Target, a UPF0223 family protein from Lactobacillaceae: MKPNYQYPLFEEWNRDELVKVFKLYQLVEDAYELNSGTNCQSLLAAYNDFKKIIPAKGEQRTLEREFEHNSGYNIFKCVKAAQNSNRKMFKMNK
Starting binder, a nanobody: QVQLQESGGGLVQAGGSLRLSCAASGRTDSVNVMGWFRQAPGKEREFVAAVSWSVGIAYYADSVKGRFTISRDNAKNTVFLQMNSLKPEDTAVYYCAGFNVLLYDPSRDDSLYWGKGTQVTVSS

In silico complex, binder last:
Amino acid sequence: MKPNYQYPLFEEWNRDELVKVFKLYQLVEDAYELNSGTNCQSLLAAYNDFKKIIPAKGEQRTLEREFEHNSGYNIFKCVKAAQNSNRKMFKMNK
Amino acid sequence: QVQLQESGGGLVQAGGSLRLSCAASGRTDSVNVMGWFRQAPGKEREFVAAVSWSVGIAYYADSVKGRFTISRDNAKNTVFLQMNSLKPEDTAVYYCAGFNVLLYDPSRDDSLYWGKGTQVTVSS
Repeated sequence: MKPNYQYPLFEEWNRDELVKVFKLYQLVEDAYELNSGTNCQSLLAAYNDFKKIIPAKGEQRTLEREFEHNSGYNIFKCVKAAQNSNRKMFKMNK
Repeated sequence: QVQLQESGGGLVQAGGSLRLSCAASGRTDSVNVMGWFRQAPGKEREFVAAVSWSVGIAYYADSVKGRFTISRDNAKNTVFLQMNSLKPEDTAVYYCAGFNVLLYDPSRDDSLYWGKGTQVTVSS
């Protein structure tokens, strides 16, 4: 089941906001899919930008749940792993 | 440099369908999100739909959700927009866009690529 029902808030987002949200998504995907993983500092910076664009925690959690439903990747767990990592690069387990 | 070429635009009656294509050429390995924006006369260019290159996660503007479907063919470096249940308010020039979201820099011209656009006209 691969629905096209992900509901980002992007009608209200300008181009830069959209790109920043897509950057977070891509860094999370890389953490799960690339052999090299994803850069910890880049992911944490992208998450901080995401929080500025969507400051309400309830809306953050809604989008994170929708992303996980559509992709299988958990943004919150990925951010926690990056926060706890001493490495430049890290990977998530599928 | 990445070149984007749209096709598939045209005139269609309300309730009809069109399928847009956008072929990417050049250094396409630097593009990791592709999508569509549109611009009606006298209005700002607005987001329509995007798809991530690696996983194929699709994103839609609320105004097109349930009517439009974005898809990709990675082997051909091509993205498609299937537009169903078209309305007169969908009339616009549709632009293909390519992003390297990991390297995006608003001060750099080479972090975002645009096609020339294709006209979609929906008559009532």

Binder residues are numbered sequentially along the chain shown, not by an antibody scheme. All structures and all differences in binding described here were computed; nothing was measured.

The site on the target was mostly helical, with Tyr7 and Pro8 contributed by a loop. Its centre was greasy and aromatic, built from the target's Leu9, Phe10, Leu18, Val19, Phe22, Tyr25 and Phe67. Around this lay acidic residues (Glu11, Asp16, Glu29, Asp30, Glu33, Glu66), the basic Arg15 and Lys23, and the polar Gln26 and Asn70. In the starting model, the binder's framework Phe47 and its CDR2 residue Tyr59 covered Phe10 and Phe22. CDR3 placed Val101 against Val19, Phe22, Lys23 and Gln26, with Leu102 on Gln26 and Leu27 and Tyr104 at Asp16. Each round below tested one or two substitutions on the template, meaning the best design up to that point.

Round 1 combined Asn32Thr in CDR1 with Val55Ser in CDR2. The pair performed on a par with the template in silico, so the starting design was kept. Residue 32 touched the target's Gln26 only marginally, as Asn or as Thr. Val55 had rested its side chain on Glu29, whereas Ser55 met the same glutamate through a hydrogen bond from the binder's backbone. That bond does not depend on the new hydroxyl, which may be why the exchange brought no predicted gain.

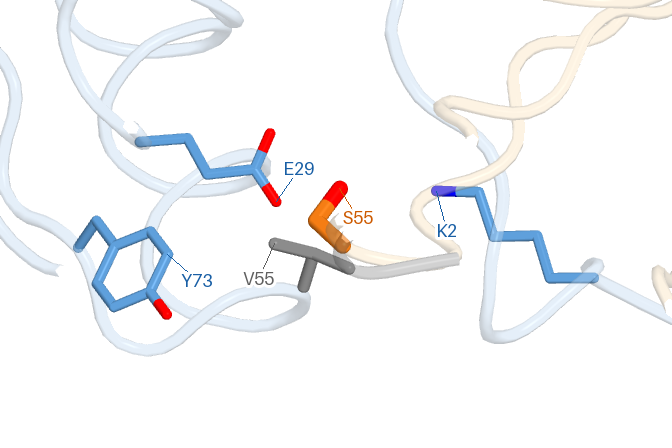
Close-up of Val55Ser, with the old side chain in gray, the new one in orange and the target's Lys2, Glu29 and Tyr73 in blue. In every panel, a dashed line is a polar contact in that particular model; the text goes by what most predictions agree on, which may be fewer bonds.

Round 2 combined Ile57Ala in CDR2 with Leu112Ile in CDR3. Together they outperformed the template in silico, and both were carried forward. Ile57 had packed against the target's Phe67, and Ala57 made no steady contact in its place. Residue 112 stayed against Arg15 after its change from one branched aliphatic side chain to another. Tyr104, itself unaltered, lost its hydrogen bond to Asp16. The listed contacts therefore shrank while the prediction improved. They do not explain the gain, and the two substitutions were not separated.

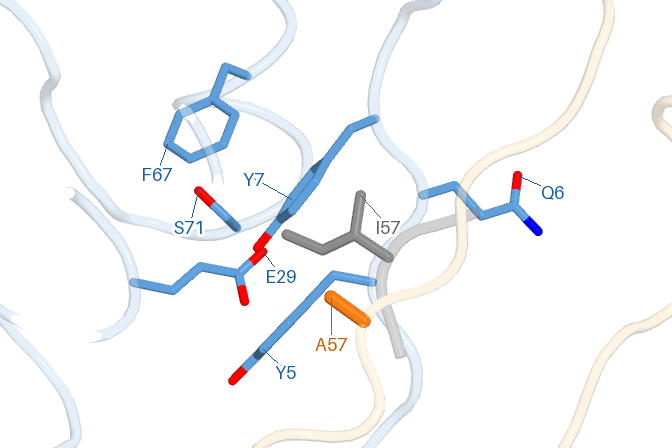
Close-up of Ile57Ala, with the target's Tyr5, Gln6, Tyr7, Glu29, Phe67 and Ser71 drawn.

Round 3 tested Tyr104Phe in CDR3 alone. It was predicted to leave binding essentially unchanged, and Tyr104 stayed in the template. The tyrosine had packed on the target's Val19; the phenylalanine kept that contact and also lay against Arg15. The substitution removes only a hydroxyl, and in this template that hydroxyl had no hydrogen bond to the target to lose, which fits the neutral result.

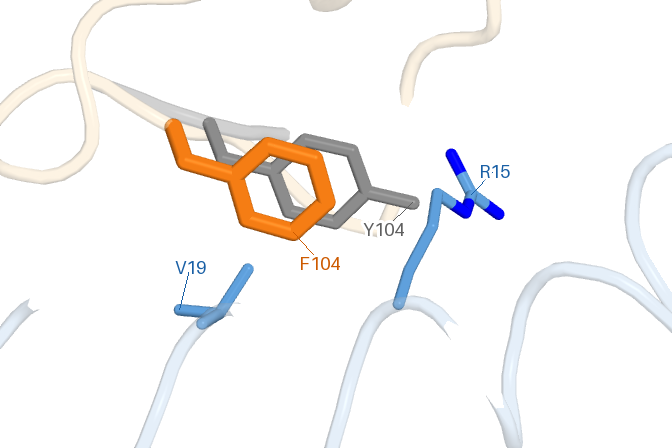
Close-up of Tyr104Phe, with the old binder laid onto the new pose and the target's Arg15 and Val19 drawn.

Round 4 returned to Val55Ser, now alongside Ser111Asn in CDR3. The pair was predicted to strengthen binding, and both substitutions entered the template. Val55 had packed on the target's Glu29; Ser55 formed a hydrogen bond to it. Residue 111 had no steady contact with the target before or after. The pose shifted as well, restoring the hydrogen bond between Tyr104 and Asp16 but bringing the binder's Asp62 close to the like-charged Glu11. A small polar side chain probably suits a carboxylate better than an aliphatic one does, although the shift and the second substitution leave the cause of the gain open.

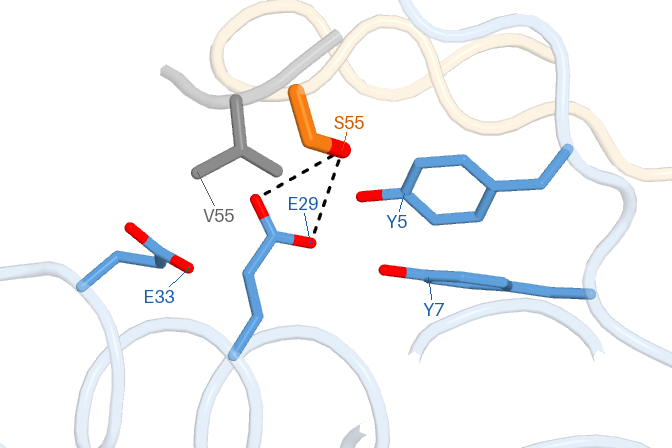
Close-up of Val55Ser in the round 4 template, with the target's Tyr5, Tyr7, Glu29 and Glu33 drawn.

Round 5 changed two neighbours in CDR2, Ser54Asn and Ser55Gly. The double substitution underperformed the template by a wide margin in silico and was dropped. Ser55 had held a hydrogen bond to the target's Glu29, and Gly55 kept only a marginal contact there. Residue 54 had grazed both Gln26 and Glu29; as asparagine it grazed Gln26 alone. The framework residue Phe37 also came away from Arg15. Glycine has no side chain with which to replace the serine's hydrogen bond, a likely part of the loss, though the contribution of Ser54Asn is unknown.

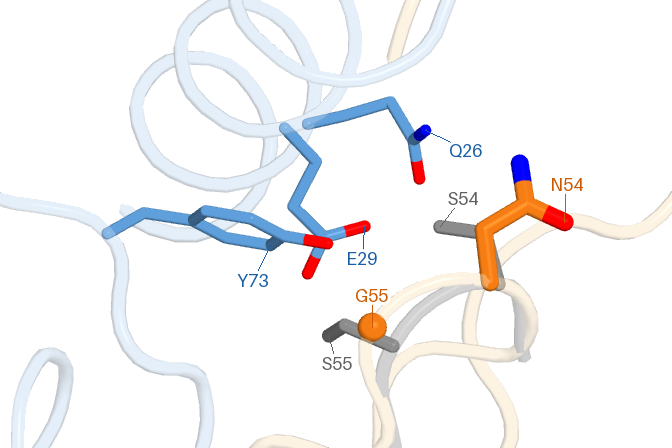
Close-up of Ser54Asn and Ser55Gly, with the old binder laid onto the new pose and the target's Gln26, Glu29 and Tyr73 drawn.

Round 6 paired Ser52Lys with Tyr59Asp, both in CDR2. The prediction was far weaker binding, and the template stood. Ser52 had hydrogen-bonded to the target's Gln26, while Tyr59 had packed among Tyr7, Phe22 and Tyr25. With both residues replaced, the modelling no longer settled on a placement it could trust, so no new contacts can be assigned. A charged aspartate is a poor substitute for an aromatic ring among aromatic neighbours, which may account for much of the damage; the effect of Lys52 cannot be read separately.

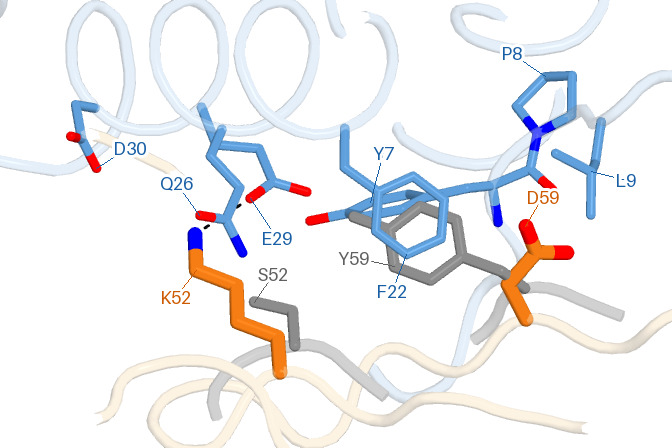
Close-up of Ser52Lys and Tyr59Asp, with the target's Tyr7, Pro8, Leu9, Phe22, Gln26, Glu29 and Asp30 drawn.

Round 7 tested Asn32Tyr in CDR1 by itself. It fell far below the template in silico and was not kept. Asn32 had made no steady contact, whereas Tyr32 packed on the target's Gln26. The pose moved with it: Phe37 gained Leu18 and Ala50 gained Phe22, but Tyr104 and Pro106 both left Asp16, and the binder's Arg45 came near the like-charged Arg15. The larger side chain may have won its own contact at the expense of the CDR3 arrangement.

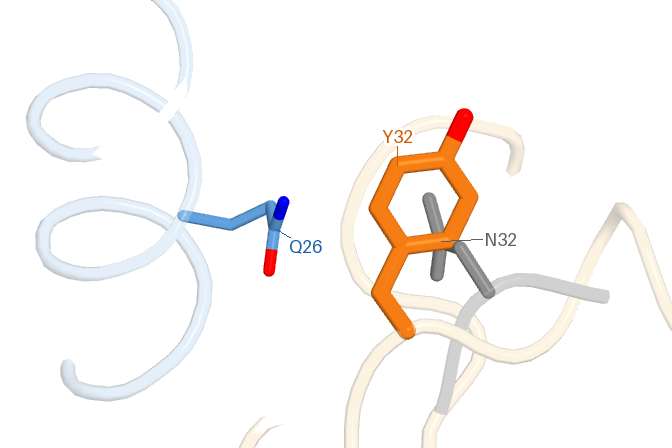
Close-up of Asn32Tyr, with the target's Gln26 drawn.

Round 8 tested Ser52Phe in CDR2, again a single substitution. It outperformed the template by a wide margin in silico and became part of it. Ser52 had offered one hydrogen bond to the target's Gln26; Phe52 gave that up and packed across Phe22, Tyr25, Gln26 and Glu29. In the shifted pose, Asn32 now packed on Gln26 and Val33 on Phe22, while Phe37 exchanged Arg15 for Leu18. Phe47 lost Leu9, and Ala57 lost Tyr5. A large aromatic side chain suits a surface that presents Phe22 and Tyr25, and this is the likeliest source of the predicted gain.

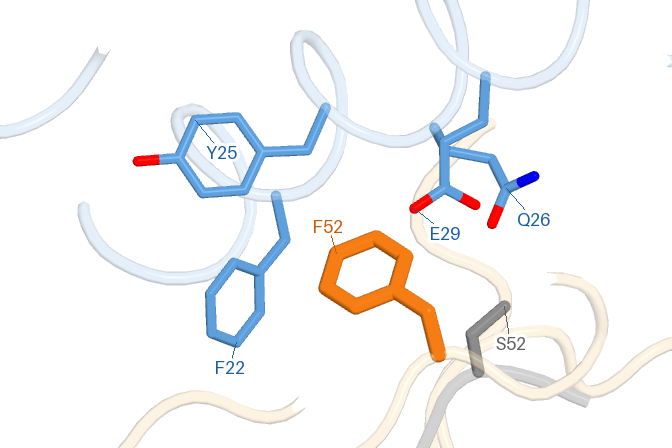
Close-up of Ser52Phe, with the target's Phe22, Tyr25, Gln26 and Glu29 drawn.

Round 9 tested Leu102Val in CDR3. It ranked level with the template in silico, and Leu102 was retained. Both side chains packed on the target's Gln26 and Leu27, and the valine version added a hydrogen bond from the binder's backbone to Lys23. Valine is smaller but still aliphatic, which is apparently enough for this contact.

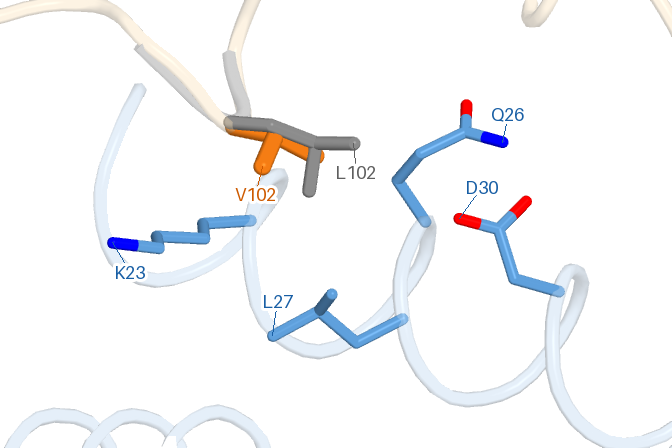
Close-up of Leu102Val, with the target's Lys23, Gln26, Leu27 and Asp30 drawn.

Round 10 combined Phe52Leu and Ala58Tyr, both in CDR2. The pair was predicted to weaken binding greatly, and the template was left as it was. Of the four target residues under Phe52, Leu52 kept only Phe22. Ala58 had made a backbone hydrogen bond to Asn70; Tyr58 made no steady contact. New hydrogen bonds from Ser54 and Ser55 to Glu29 did not compensate. Leucine lacks the aromatic ring and covers less surface, a plausible reason for part of the loss, but Ala58Tyr may have contributed too.

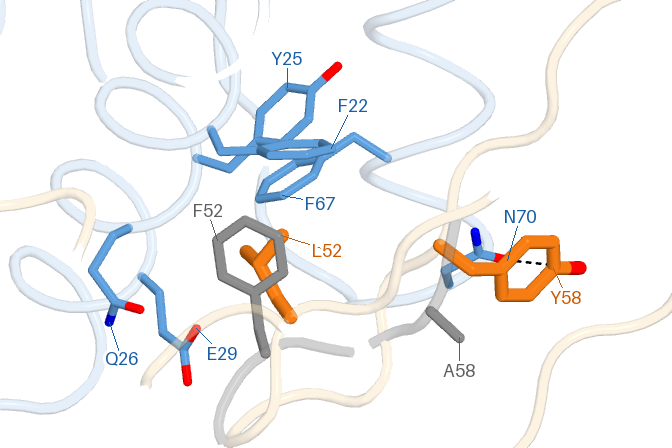
Close-up of Phe52Leu and Ala58Tyr, with the target's Phe22, Tyr25, Gln26, Glu29, Phe67 and Asn70 drawn.

Round 11 combined Leu102Phe with Ile112Val in CDR3. The result underperformed the template in silico, and neither substitution was adopted. Phe102 kept the target's Gln26 and Leu27 and added Lys23. Val112 had only a marginal contact with Arg15, where Ile112 had packed firmly. Elsewhere, Asn32 lost Gln26 and Phe52 lost Glu29. The shorter valine may have reached Arg15 less well, but the larger residue at 102 could equally have disturbed the neighbouring contacts.

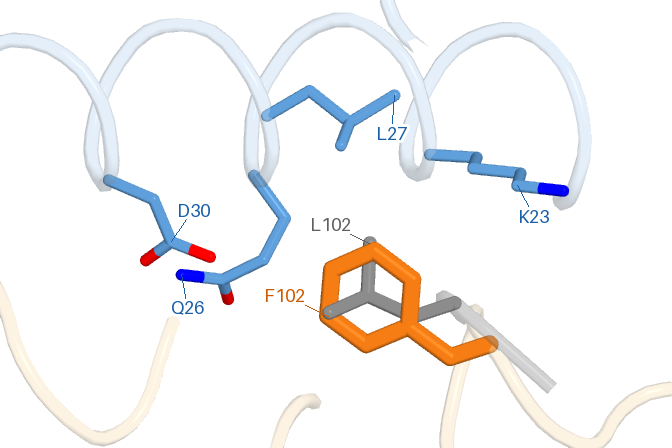
Close-up of Leu102Phe, with the target's Lys23, Gln26, Leu27 and Asp30 drawn.

Round 12 combined Val101Ala and Tyr104Leu, also in CDR3. The two together were predicted to weaken binding, so the template was unchanged. Val101 had packed on the target's Val19, Phe22, Lys23 and Gln26; Ala101 retained only Phe22 and Gln26. Tyr104 had hydrogen-bonded to Arg15 and Asp16, and Leu104 kept just its packing on Val19. Contacts from Ala61 and Ser63 to Glu11 also disappeared. Alanine's smaller side chain fits the reduced packing, though the share of each substitution in the loss is unresolved.

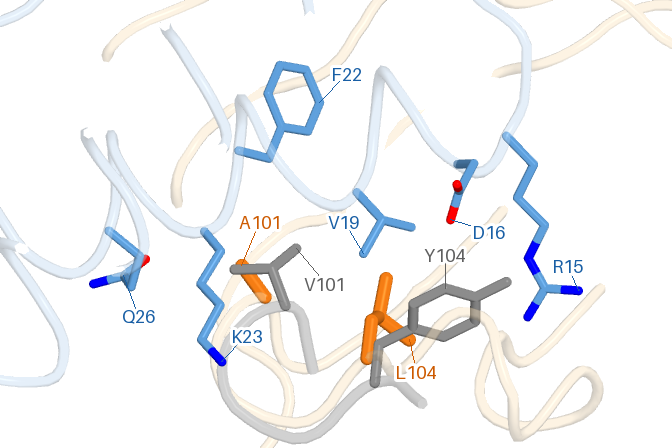
Close-up of Val101Ala and Tyr104Leu, with the target's Arg15, Asp16, Val19, Phe22, Lys23 and Gln26 drawn.

Round 13 tested Ala58Arg in CDR2 alone. Predicted binding was practically the same as the template's, and Ala58 was kept. The hydrogen bond to the target's Asn70 came from the binder's backbone in both versions, and the long, charged side chain added no listed contact. A bond made by the backbone can survive a change of side chain, consistent with the neutral result.

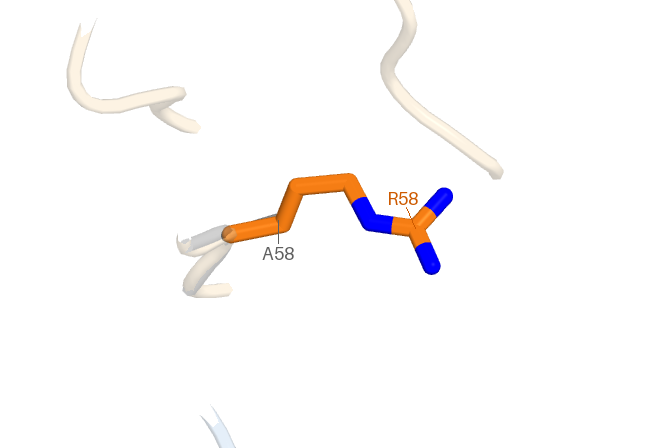
Close-up of Ala58Arg, where no target residue lies close enough to be drawn.

Round 14 combined Phe52Met in CDR2 with Tyr104Glu in CDR3. The pair held level with the template in silico and was not carried forward. Met52 lost the target's Phe22 but still packed on Tyr25, Gln26 and Glu29. Glu104 lost every steady contact that Tyr104 had made with Arg15, Asp16 and Val19. Pro106 moved from Asp16 to Val19, and Ser107 gained Arg15. Methionine is also large and nonpolar, which may explain how it held most of the surface under Phe52; the contacts do not show why losing those of Tyr104 cost so little.

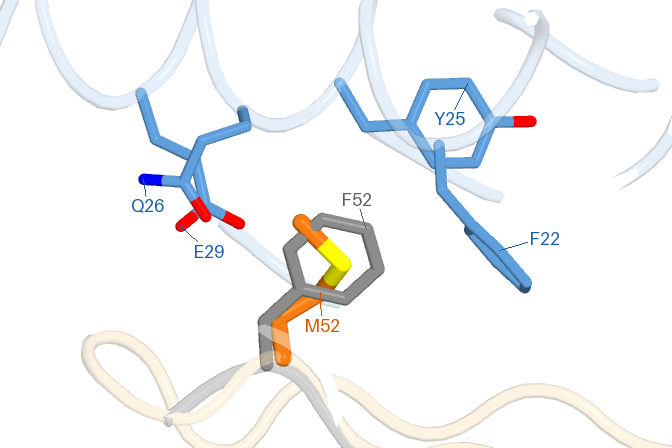
Close-up of Phe52Met, with the target's Phe22, Tyr25, Gln26 and Glu29 drawn.

Round 15 combined Phe52Thr and Ser54Gly in CDR2. It ranked far below the template in silico, which therefore remained in place. Thr52 made none of the four contacts of Phe52, and Gly54 lost the hydrogen bond that Ser54 had made to the target's Glu33. The pose shifted, and Asn32, Phe37 and Phe47 each lost a contact, with Gln26, Leu18 and Phe10 respectively. Threonine is probably too small and too polar to replace the aromatic ring, although the glycine may have added to the damage.

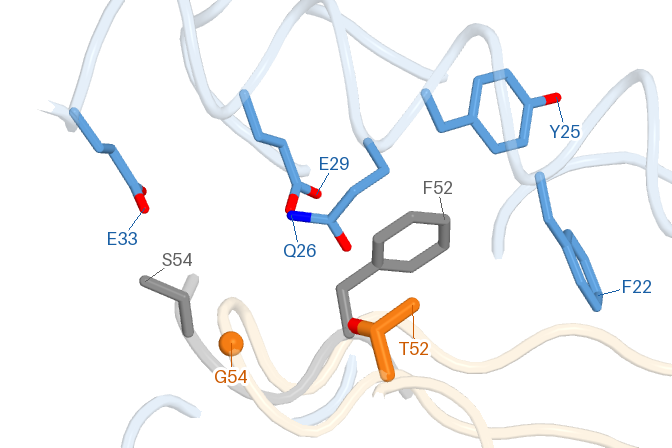
Close-up of Phe52Thr and Ser54Gly, with the target's Phe22, Tyr25, Gln26, Glu29 and Glu33 drawn.

Round 16 combined Leu102Val with Ile112Phe in CDR3. No real difference from the template was predicted, and the template was kept. Val102 still packed on the target's Gln26 but lost Leu27. Phe112 stayed on Arg15 and added Val19, while Phe52 lost Glu29. The contact gained at 112 may have offset the one lost at 102.

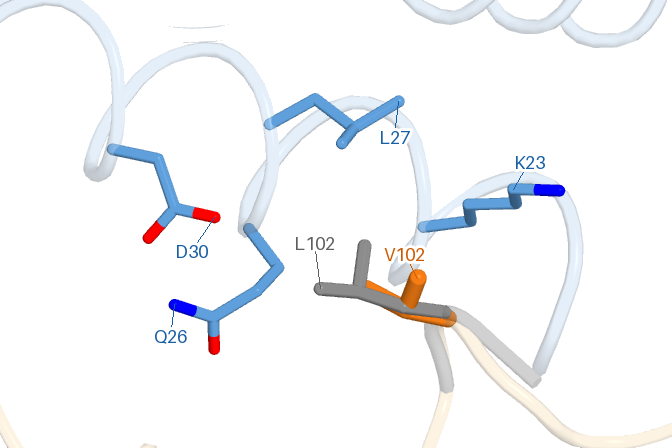
Close-up of Leu102Val in the round 16 pair, with the target's Lys23, Gln26, Leu27 and Asp30 drawn.

The best design overall was the template set in round 8. It differed from the starting nanobody by Ser52Phe, Val55Ser, Ile57Ala, Ser111Asn and Leu112Ile, and was predicted to bind far more strongly, with a confidently modelled interface.

Final design: QVQLQESGGGLVQAGGSLRLSCAASGRTDSVNVMGWFRQAPGKEREFVAAVFWSSGAAYYADSVKGRFTISRDNAKNTVFLQMNSLKPEDTAVYYCAGFNVLLYDPSRDDNIYWGKGTQVTVSS

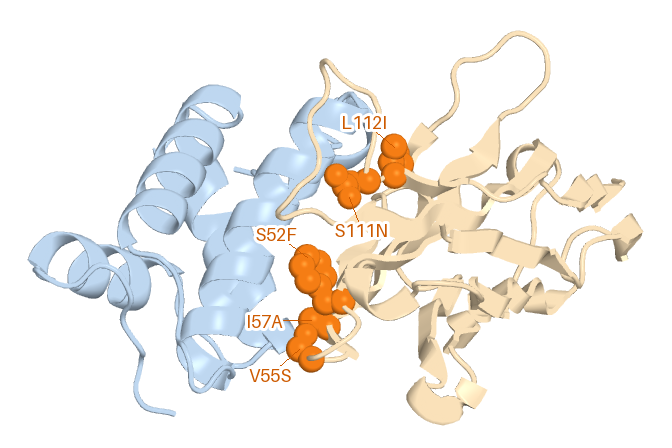
The whole final complex, with the target in pale blue, the binder in pale orange and the side chains that differ from the start as orange spheres.

For this target, the predictions favor a binder that covers the Phe22 and Tyr25 surface with a large nonpolar side chain at position 52. Phenylalanine gave the clearest gain; methionine was tolerated in a pair, while leucine, threonine and lysine each appeared in pairs that ranked far lower. Tyr59 made the broadest contact in the final model, reaching Phe10, Phe22, Tyr25, Glu66, Phe67 and Asn70, and an acidic residue there is best avoided.

Along the acidic edge, small hydroxyl side chains are favored: Ser55 at Glu29 and Ser54 at Glu33. Glycine at either position came only in pairs with large predicted losses. Position 32 is best kept small, since tyrosine alone was heavily penalized.

In CDR3, Val101 is worth keeping against Val19, Phe22, Lys23 and Gln26, though alanine was tested only beside a second change. Position 102 accepts leucine or valine, and position 112 favors an aliphatic residue large enough to pack on Arg15, with phenylalanine tolerated in a pair. Tyr104 appears replaceable by phenylalanine, and position 58 tolerates arginine, so neither looks like a place to expect much gain. The final model also paired Lys65 with Glu66 and Asp109 with Arg15 in salt bridges; neither was tested, but keeping the opposite charges together is the sensible default.